# Fitting a minibinder to tubulin-specific chaperone A

A phenylalanine sits in a loop between helices of tubulin-specific chaperone A from the Parcubacteria group, offering a binder a flat, nonpolar ring. Around it, this target presents a mixture of hydrophobic and charged side chains. Our starting design is a 66-residue minibinder that lays two helices across the site.

The target sequence, possibly one domain of the protein: MTKRLKYAKLNTDRHTTVLSRFQEEQMEKQTKKMAATQVEIDAKKAEHDEVLLCIDQVAKFKPQSAPSKQKQDEILSQLQNKCGTIGKNFDELRTRLELETLDMLAGADTDFVEETPADALRNAS

The starting binder: MSKSDSDSALEALLRAIDRLARLMRRSGRNGGSGSDDADTTESLIESMEELMADFRRDDEEDEEDD

Co-folded model of the target and the binder:
């Protein structure tokens, strides 16, 4: 009886360790996915910053003729539109990261299952 | 009008063009199908290069005699 209880105890501990490792592996996979989405977010932020710098540089230009001033205004307008498009893409990526975060939390809840009563009954015998 | 300010502005505009060109290449690789984005970026680069050329022409006309 003592040896059987010891083995049943060891098997339960191994089961708990396997479940913990599986949960850790699932969290690692989800974390890598979220890290990849974060890299895309950072890239879009960098793109937005680059366009803002372009706007600053174009705005410093001093056109010497009316046609050149009109050309400058058109360029600035198109750069502003590009900032808007990048901003929309940035928002879409942030929404994706939020959904990936919720999916990770939902997976953790699902994978966090307590030990079954069957294991407890087997130990009691 | 100052030569130093004109040179600084042209250098800044060249840097802006280079940044935009790099941006276009990265967006095209990642998106692969954003024709509006790539087309507008290329048009912007061309317009900026034309603005720079016009500025150089006008700047050279008012040089003082030796």
């Amino acid at each position: 009886m003592t040896k059987r209880l010891k083995y049943a105890k060891l098997n339960t501990d191994r089961h708990t360790t396997v479940l913990s490792r599986f949960q850790e592996e699932q969290m690692e996979k989800q974390t890598k996915k979220m890290a990849a989405t974060q890299v895309e977010i950072d890239a879009k932020k960098a793109e937005h910053d680059e366009v803002l710098l372009c706007i600053d540089q174009v705005a410093k230009f001093k056109p010497q003729s009316a046609p050149s001033k009109q050309k400058q205004d058109e360029i600035l307008s198109q750069l502003q539109n590009k900032c808007g498009t990048i901003g929309k893409n940035f928002d879409e990526l942030r929404t994706r990261l939020e959904l990936e975060t919720l999916d990770m939390l939902a997976g953790a809840d699902t994978d966090f299952v307590e030990e079954t009563p069957a294991d407890a009954l087997r130990n009691a015998s | 009008m100052s030569k130093s300010d004109s040179d600084s502005a042209l250098e800044a505009l060249l840097r802006a063009i280079d940044r935009l060109a790099r941006l276009m290449r990265r967006s095209g690789r990642n998106g692969g199908s954003g024709s509006d984005d790539a087309d507008t970026t290329e048009s912007l680069i061309e317009s900026m290069e034309e603005l720079m050329a016009d500025f150089r022409r006008d700047d050279e006309e008012d040089e003082e005699d030796d």

All structures and effects on binding here are computed, with none measured in a laboratory.

The phenylalanine is target F61, touched by binder A9 and L13 from the first helix and L51 and F55 from the second. The first helix continues past target Q57, C54 and E50, while the second lies along target K71, I75, L79 and K82. Each candidate makes substitutions in the running best, initially the starting design, and is compared with it.

## L51M

If L51M were made, binding to the target would probably be compromised. Binder L51, in the second helix, nestles among target F61, S68, Q72 and I75. Methionine is also hydrophobic, but it is unbranched and more flexible, and may fill this space less snugly. That reading is tentative, because the candidate's placement on the target is too uncertain to describe its contacts. Leucine stays.

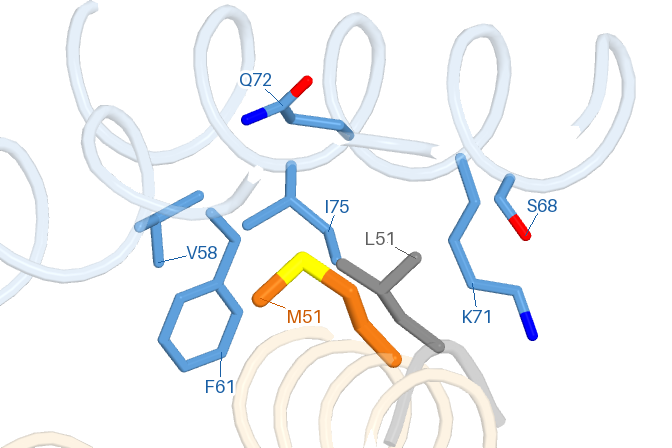
Binder substitution L51M near target F61, S68, Q72 and I75, with the old side chain in gray, the new one in orange and target residues in blue. The close-ups each come from a single predicted structure, whose polar contacts are dashed; only those that persist from model to model count as bonds in the text.

## S43N

Carrying S43N, the binder forms a predicted interaction that about matches that of the running best. Binder S43, in the second helix, only grazes target Q78, and asparagine finds no lasting partner. Exchanging small polar residues at the margin seems to matter little, and serine is kept.

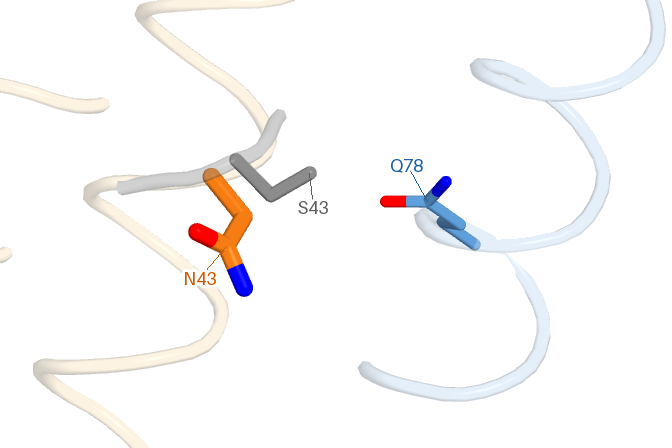
Binder substitution S43N beside target Q78.

## A9N

Looking at A9N, the predicted binding verdict is favorable. Binder A9, early in the first helix, rests against target F61. Asparagine keeps that contact, reaches target K62 and forms a hydrogen bond to its backbone. Loops often leave backbone groups available for pairing, which probably suits a short amide here. Elsewhere, binder M48 gains contact with target V58, while binder A12 eases away from target Q57. This candidate becomes the running best.

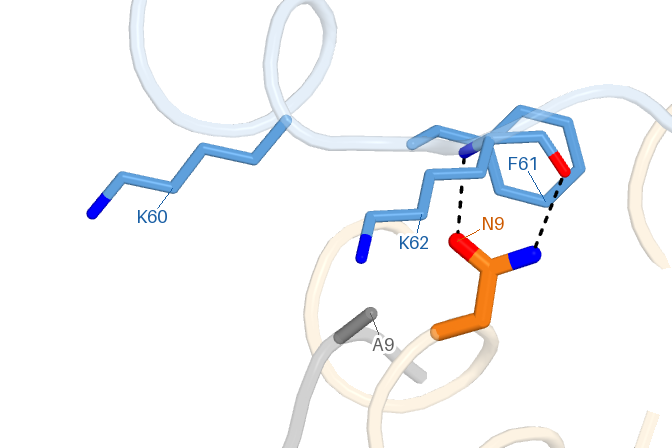
Binder substitution A9N beside target K60, F61 and K62.

## R26A and L44A

If R26A and L44A were made together, binding would probably be weakened. Binder L44, in the second helix, covers target I75, Q78 and L79, whereas alanine only brushes Q78. Position 26, in the first helix, has no stable contact with either side chain. Lost hydrophobic cover at 44 is the likelier cause, although the pair does not separate the two effects. Neither substitution is kept.

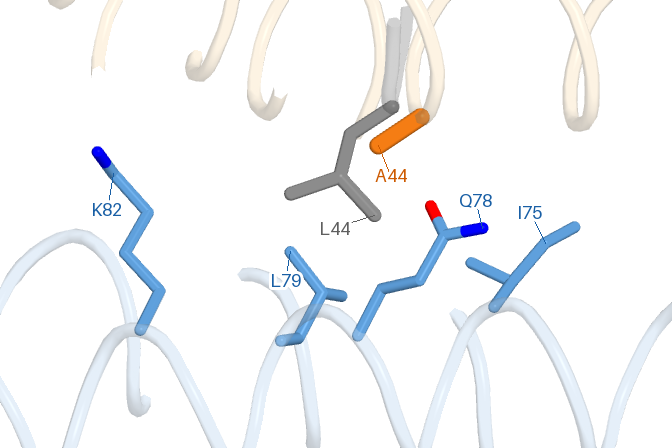
Binder substitution L44A facing target I75, Q78, L79 and K82.

## R26E and L51Y

With R26E and L51Y, the binder's modelled interaction is far weaker than that of the running best. Position 26 again has no regular partner. Tyrosine at 51 keeps leucine's contacts with target F61, K71, Q72 and I75 but loses S68. The first helix makes some new contacts, yet binder N9 loses its hold on target K62, hydrogen bond included.

The bulky ring may shift how the binder sits, though the charge reversal at 26 could also contribute. Both are discarded.

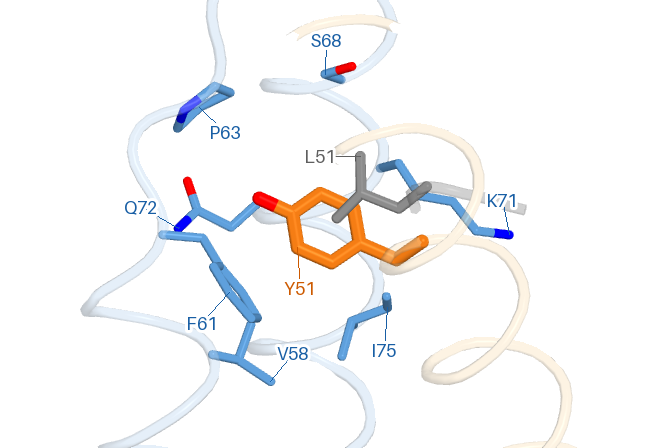
Binder substitution L51Y among target F61, S68, K71, Q72 and I75.

## L13V and L23Y

For L13V with L23Y, the computed verdict is strongly unfavorable. Both lie in the binder's first helix. L13 touches target F61, and valine adds V58. L23 touches target E47, and tyrosine adds A46 and E50. Meanwhile, binder M48 leaves target V58, and binder F55 leaves target Q64.

Touching more residues need not mean a better fit. Valine is less favorable in helices than leucine, and tyrosine needs more room, but either could be responsible. Both leucines stay.

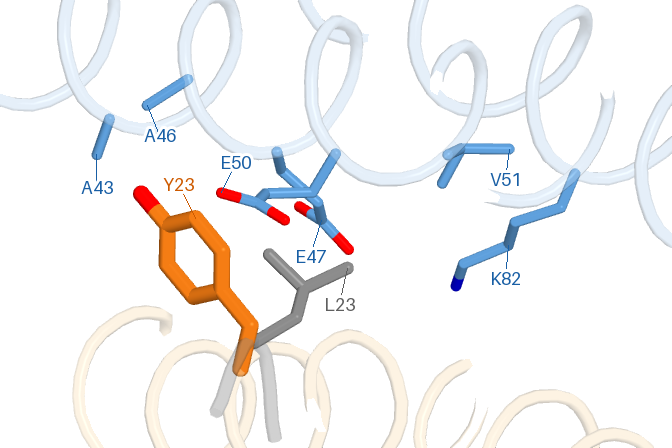
Binder substitution L23Y near target A46, E47 and E50.

## L44N

If L44N were made, binding would probably be severely compromised. Of the binder leucine's contacts with target I75, Q78 and L79, asparagine keeps only L79. The two side chains are similar in size, but an amide gives up bonds to water when it lies against a nonpolar surface. This single substitution suggests that position 44 needs hydrophobic character, and leucine remains.

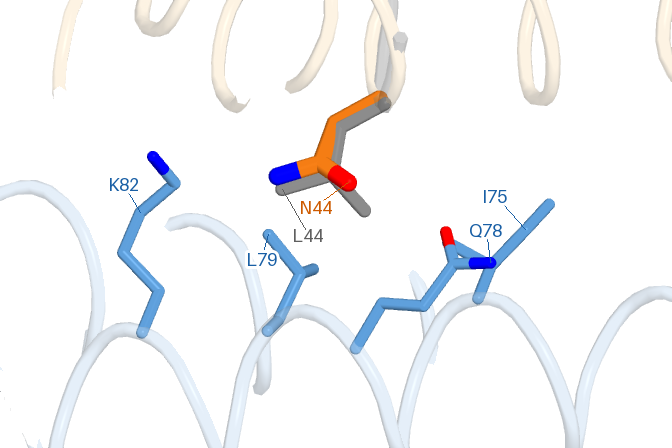
Binder substitution L44N facing target I75, Q78 and L79.

## R15W and L20E

Carrying R15W and L20E, the binder is expected to interact more weakly than the running best does. In the first helix, binder R15 skims target Q57, while tryptophan spreads over L53, C54 and Q57. Binder L20 touches target C54, and glutamate trades that for a salt bridge with target K82. Binder M48 also loses target V58 and L79.

Placing a charge beside this hydrophobic patch may cost more than the salt bridge returns, but the tryptophan's role is unresolved. Neither is carried forward.

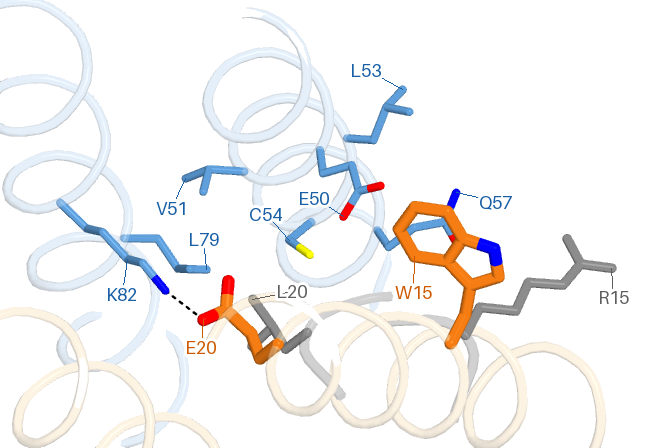
Binder substitutions R15W and L20E near target L53, C54, Q57 and K82.

## L13F

Looking at L13F, the predicted verdict is sharply unfavorable. Phenylalanine keeps the binder leucine's contact with target F61 and adds V58. However, binder M48 loses target V58 and L79, and binder N9 no longer packs against target K62. Pairing two aromatic rings can be attractive, but this one may disturb the fit of its neighbors. Leucine is retained.

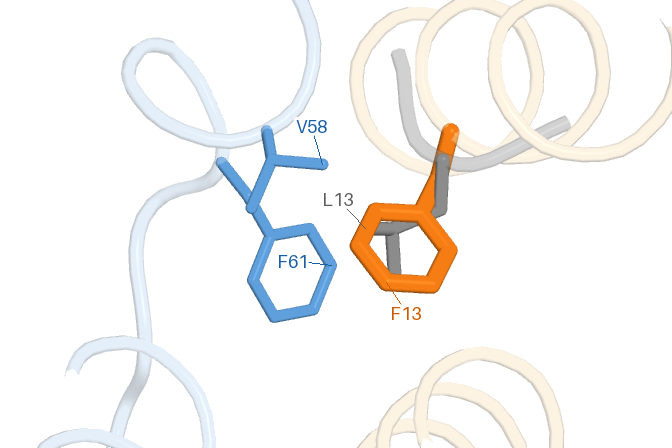
Binder substitution L13F beside target V58 and F61.

## N9I

If N9I were made, binding would probably be much poorer. Isoleucine still touches target F61, but the contact and backbone hydrogen bond with target K62 disappear. A new salt bridge between binder R22 and target E50 evidently does not compensate. Alanine and isoleucine both lack a side chain that can hydrogen bond, supporting the inference that the amide is what suits position 9. Asparagine stays.

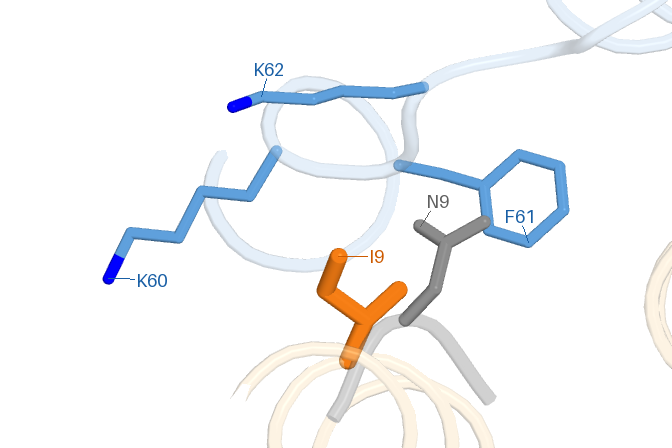
Binder substitution N9I beside target F61 and K62.

## R15S and L44I

Bearing R15S and L44I, the binder has a modelled interaction roughly equal to that of the running best. Serine at 15 replaces a glancing contact with a hydrogen bond to target Q57. Isoleucine at 44 holds target Q78 and L79 but lets go of I75, and binder M48 loses target V58 and L79.

Unlike alanine or asparagine, isoleucine preserves hydrophobic bulk, which may explain the tolerance. A gain at one position could also mask a loss at the other. The running best is unchanged.

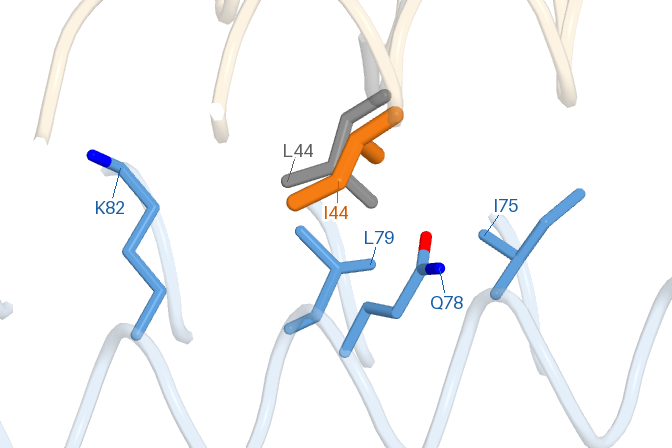
Binder substitution L44I facing target I75, Q78 and L79.

## L13M

For L13M, the computed verdict is unfavorable. Like valine and phenylalanine, methionine touches target V58 as well as F61, while binder M48 loses V58. That loss also occurs in the neutral R15S and L44I candidate, so it cannot be the whole explanation. Position 13 appears sensitive to shape as well as hydrophobicity, and leucine is kept.

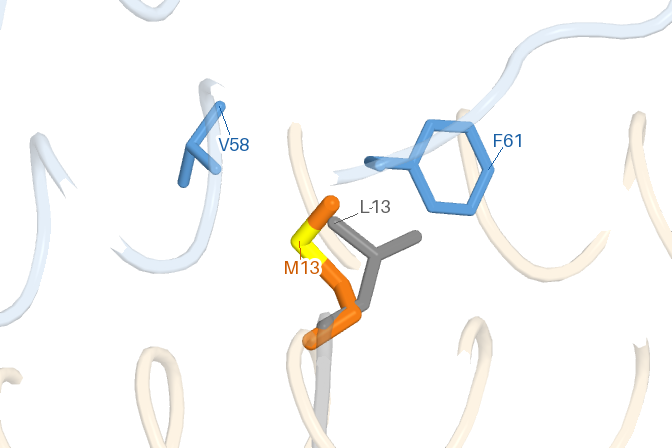
Binder substitution L13M beside target V58 and F61.

## R19H

If R19H were made, binding would probably be improved. Binder R19, in the first helix, forms a salt bridge with target E50 and lies against L53 and C54. Histidine keeps the packing and meets E50 with a hydrogen bond instead. Further along, binder R22, L23 and R26 gain contacts with target E50, V51 and A46, respectively, while binder A16 loses target C54 and binder M48 loses target L79.

The compact ring may let this end of the helix settle against the target, outweighing the lost salt bridge. H19 joins N9 in the running best.

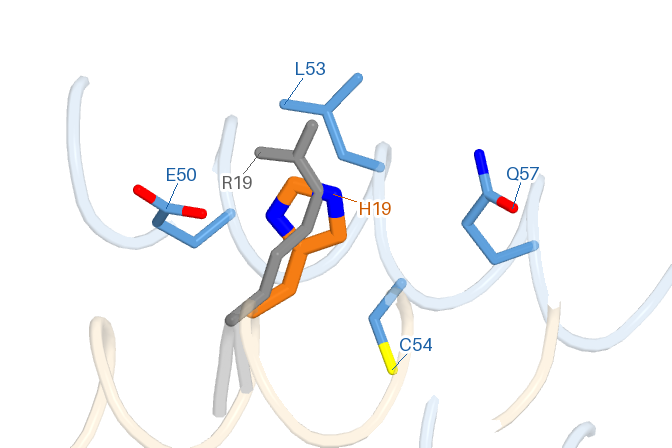
Binder substitution R19H near target E50, L53 and C54.

## A12N

Carrying A12N, the binder forms a predicted interaction on a par with that of the running best. Binder A12, in the first helix, lightly touches target Q57 and K60, and asparagine adds only a faint contact with F61. Unlike N9, this amide finds no hydrogen bond partner on the target, which may be why it adds little. Alanine stays.

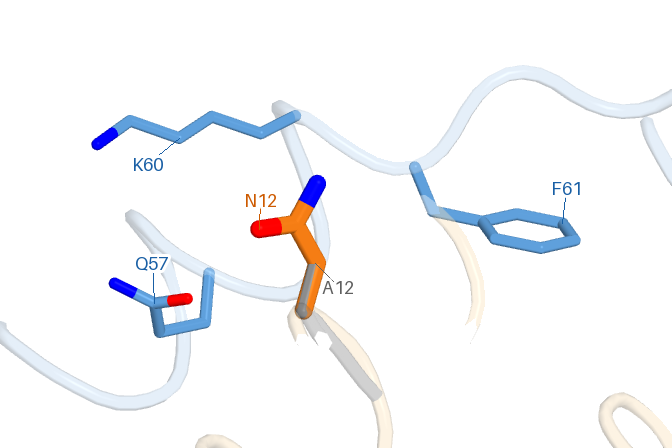
Binder substitution A12N near target Q57, K60 and F61.

## L51Q

Looking at L51Q, the predicted verdict is heavily unfavorable. In the running best, binder L51 lies against target F61, S68, K71 and Q72. Glutamine keeps F61 and forms hydrogen bonds to the side chain and backbone of S68, but gives up K71 and Q72. Those bonds apparently cannot replace a close nonpolar fit. Alongside the methionine and tyrosine candidates, this suggests that both leucine's shape and its chemistry matter, and it remains.

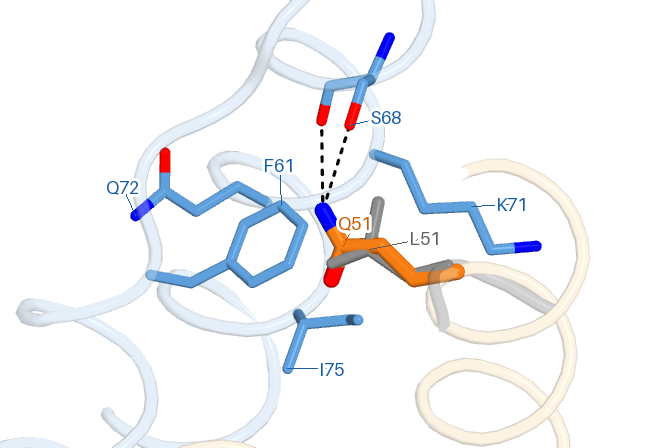
Binder substitution L51Q among target F61, S68, K71 and Q72.

## S27E and D58E

If S27E and D58E were made together, binding would probably be strengthened. Binder S27, late in the first helix, hardly reaches target E47, whereas glutamate forms a salt bridge with target K82. Binder D58, in the second helix, skims target Q64, S65 and S68, and the longer glutamate forms hydrogen bonds to both serines. Binder D62 also gains a hydrogen bond to target Q64, while binder L51 loses target Q72.

Extra reach seems to secure polar partners at opposite ends of the interface, though neither substitution can be credited alone. Both enter the running best.

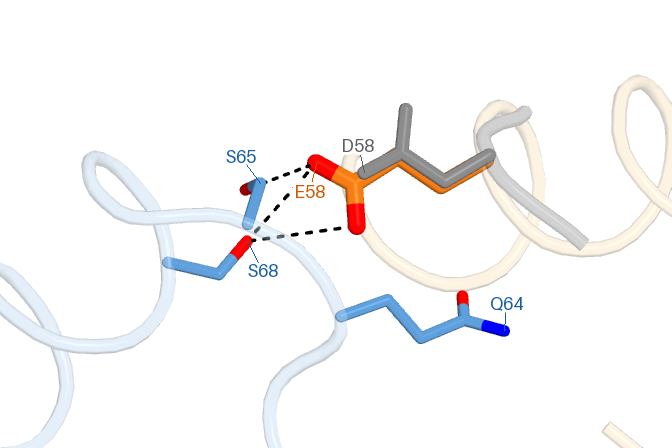
Binder substitution D58E near target Q64, S65 and S68.

## The resulting design

The best design overall carries A9N, R19H, S27E and D58E. It is predicted to bind far better than the starting design, with a confidently modelled interface.

Its sequence: MSKSDSDSNLEALLRAIDHLARLMRREGRNGGSGSDDADTTESLIESMEELMADFRREDEEDEEDD

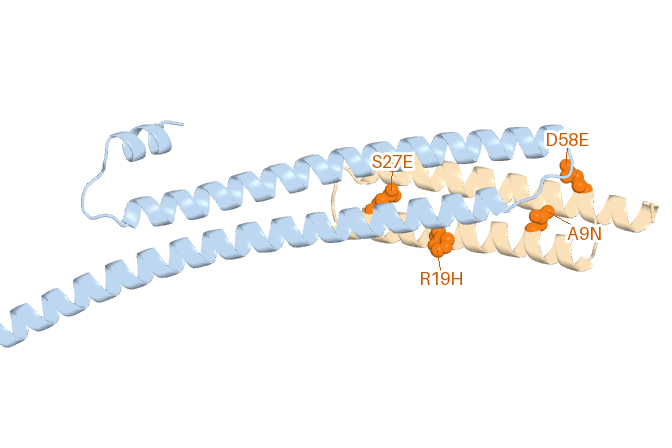
The whole final complex, with the target in pale blue, the binder in pale orange and side chains that differ from the start as orange spheres.

## What this target wants from a binder

The predictions favor a closely fitted hydrophobic center. Binder L13 and L51 meet target F61, with leucine preferred over every alternative tried. Binder position 44 wants a sizable nonpolar side chain against target I75 and L79, and isoleucine may also serve. Binder L20, M48 and F55 complete this surface, although their individual contributions are untested.

Around that center, the predictions favor polar side chains that reach a specific partner: binder N9 to the backbone of target K62, binder H19 to target E50 and, as a pair, binder E27 to target K82 and binder E58 to target S65 and S68. Marginal binder positions 12 and 43 accept asparagine with little predicted effect.

They argue against polar side chains at binder positions 44 and 51, reshaping L13 or L51, and replacing N9 with a nonpolar residue. An added contact, hydrogen bond or salt bridge looks most useful when the hydrophobic center stays intact.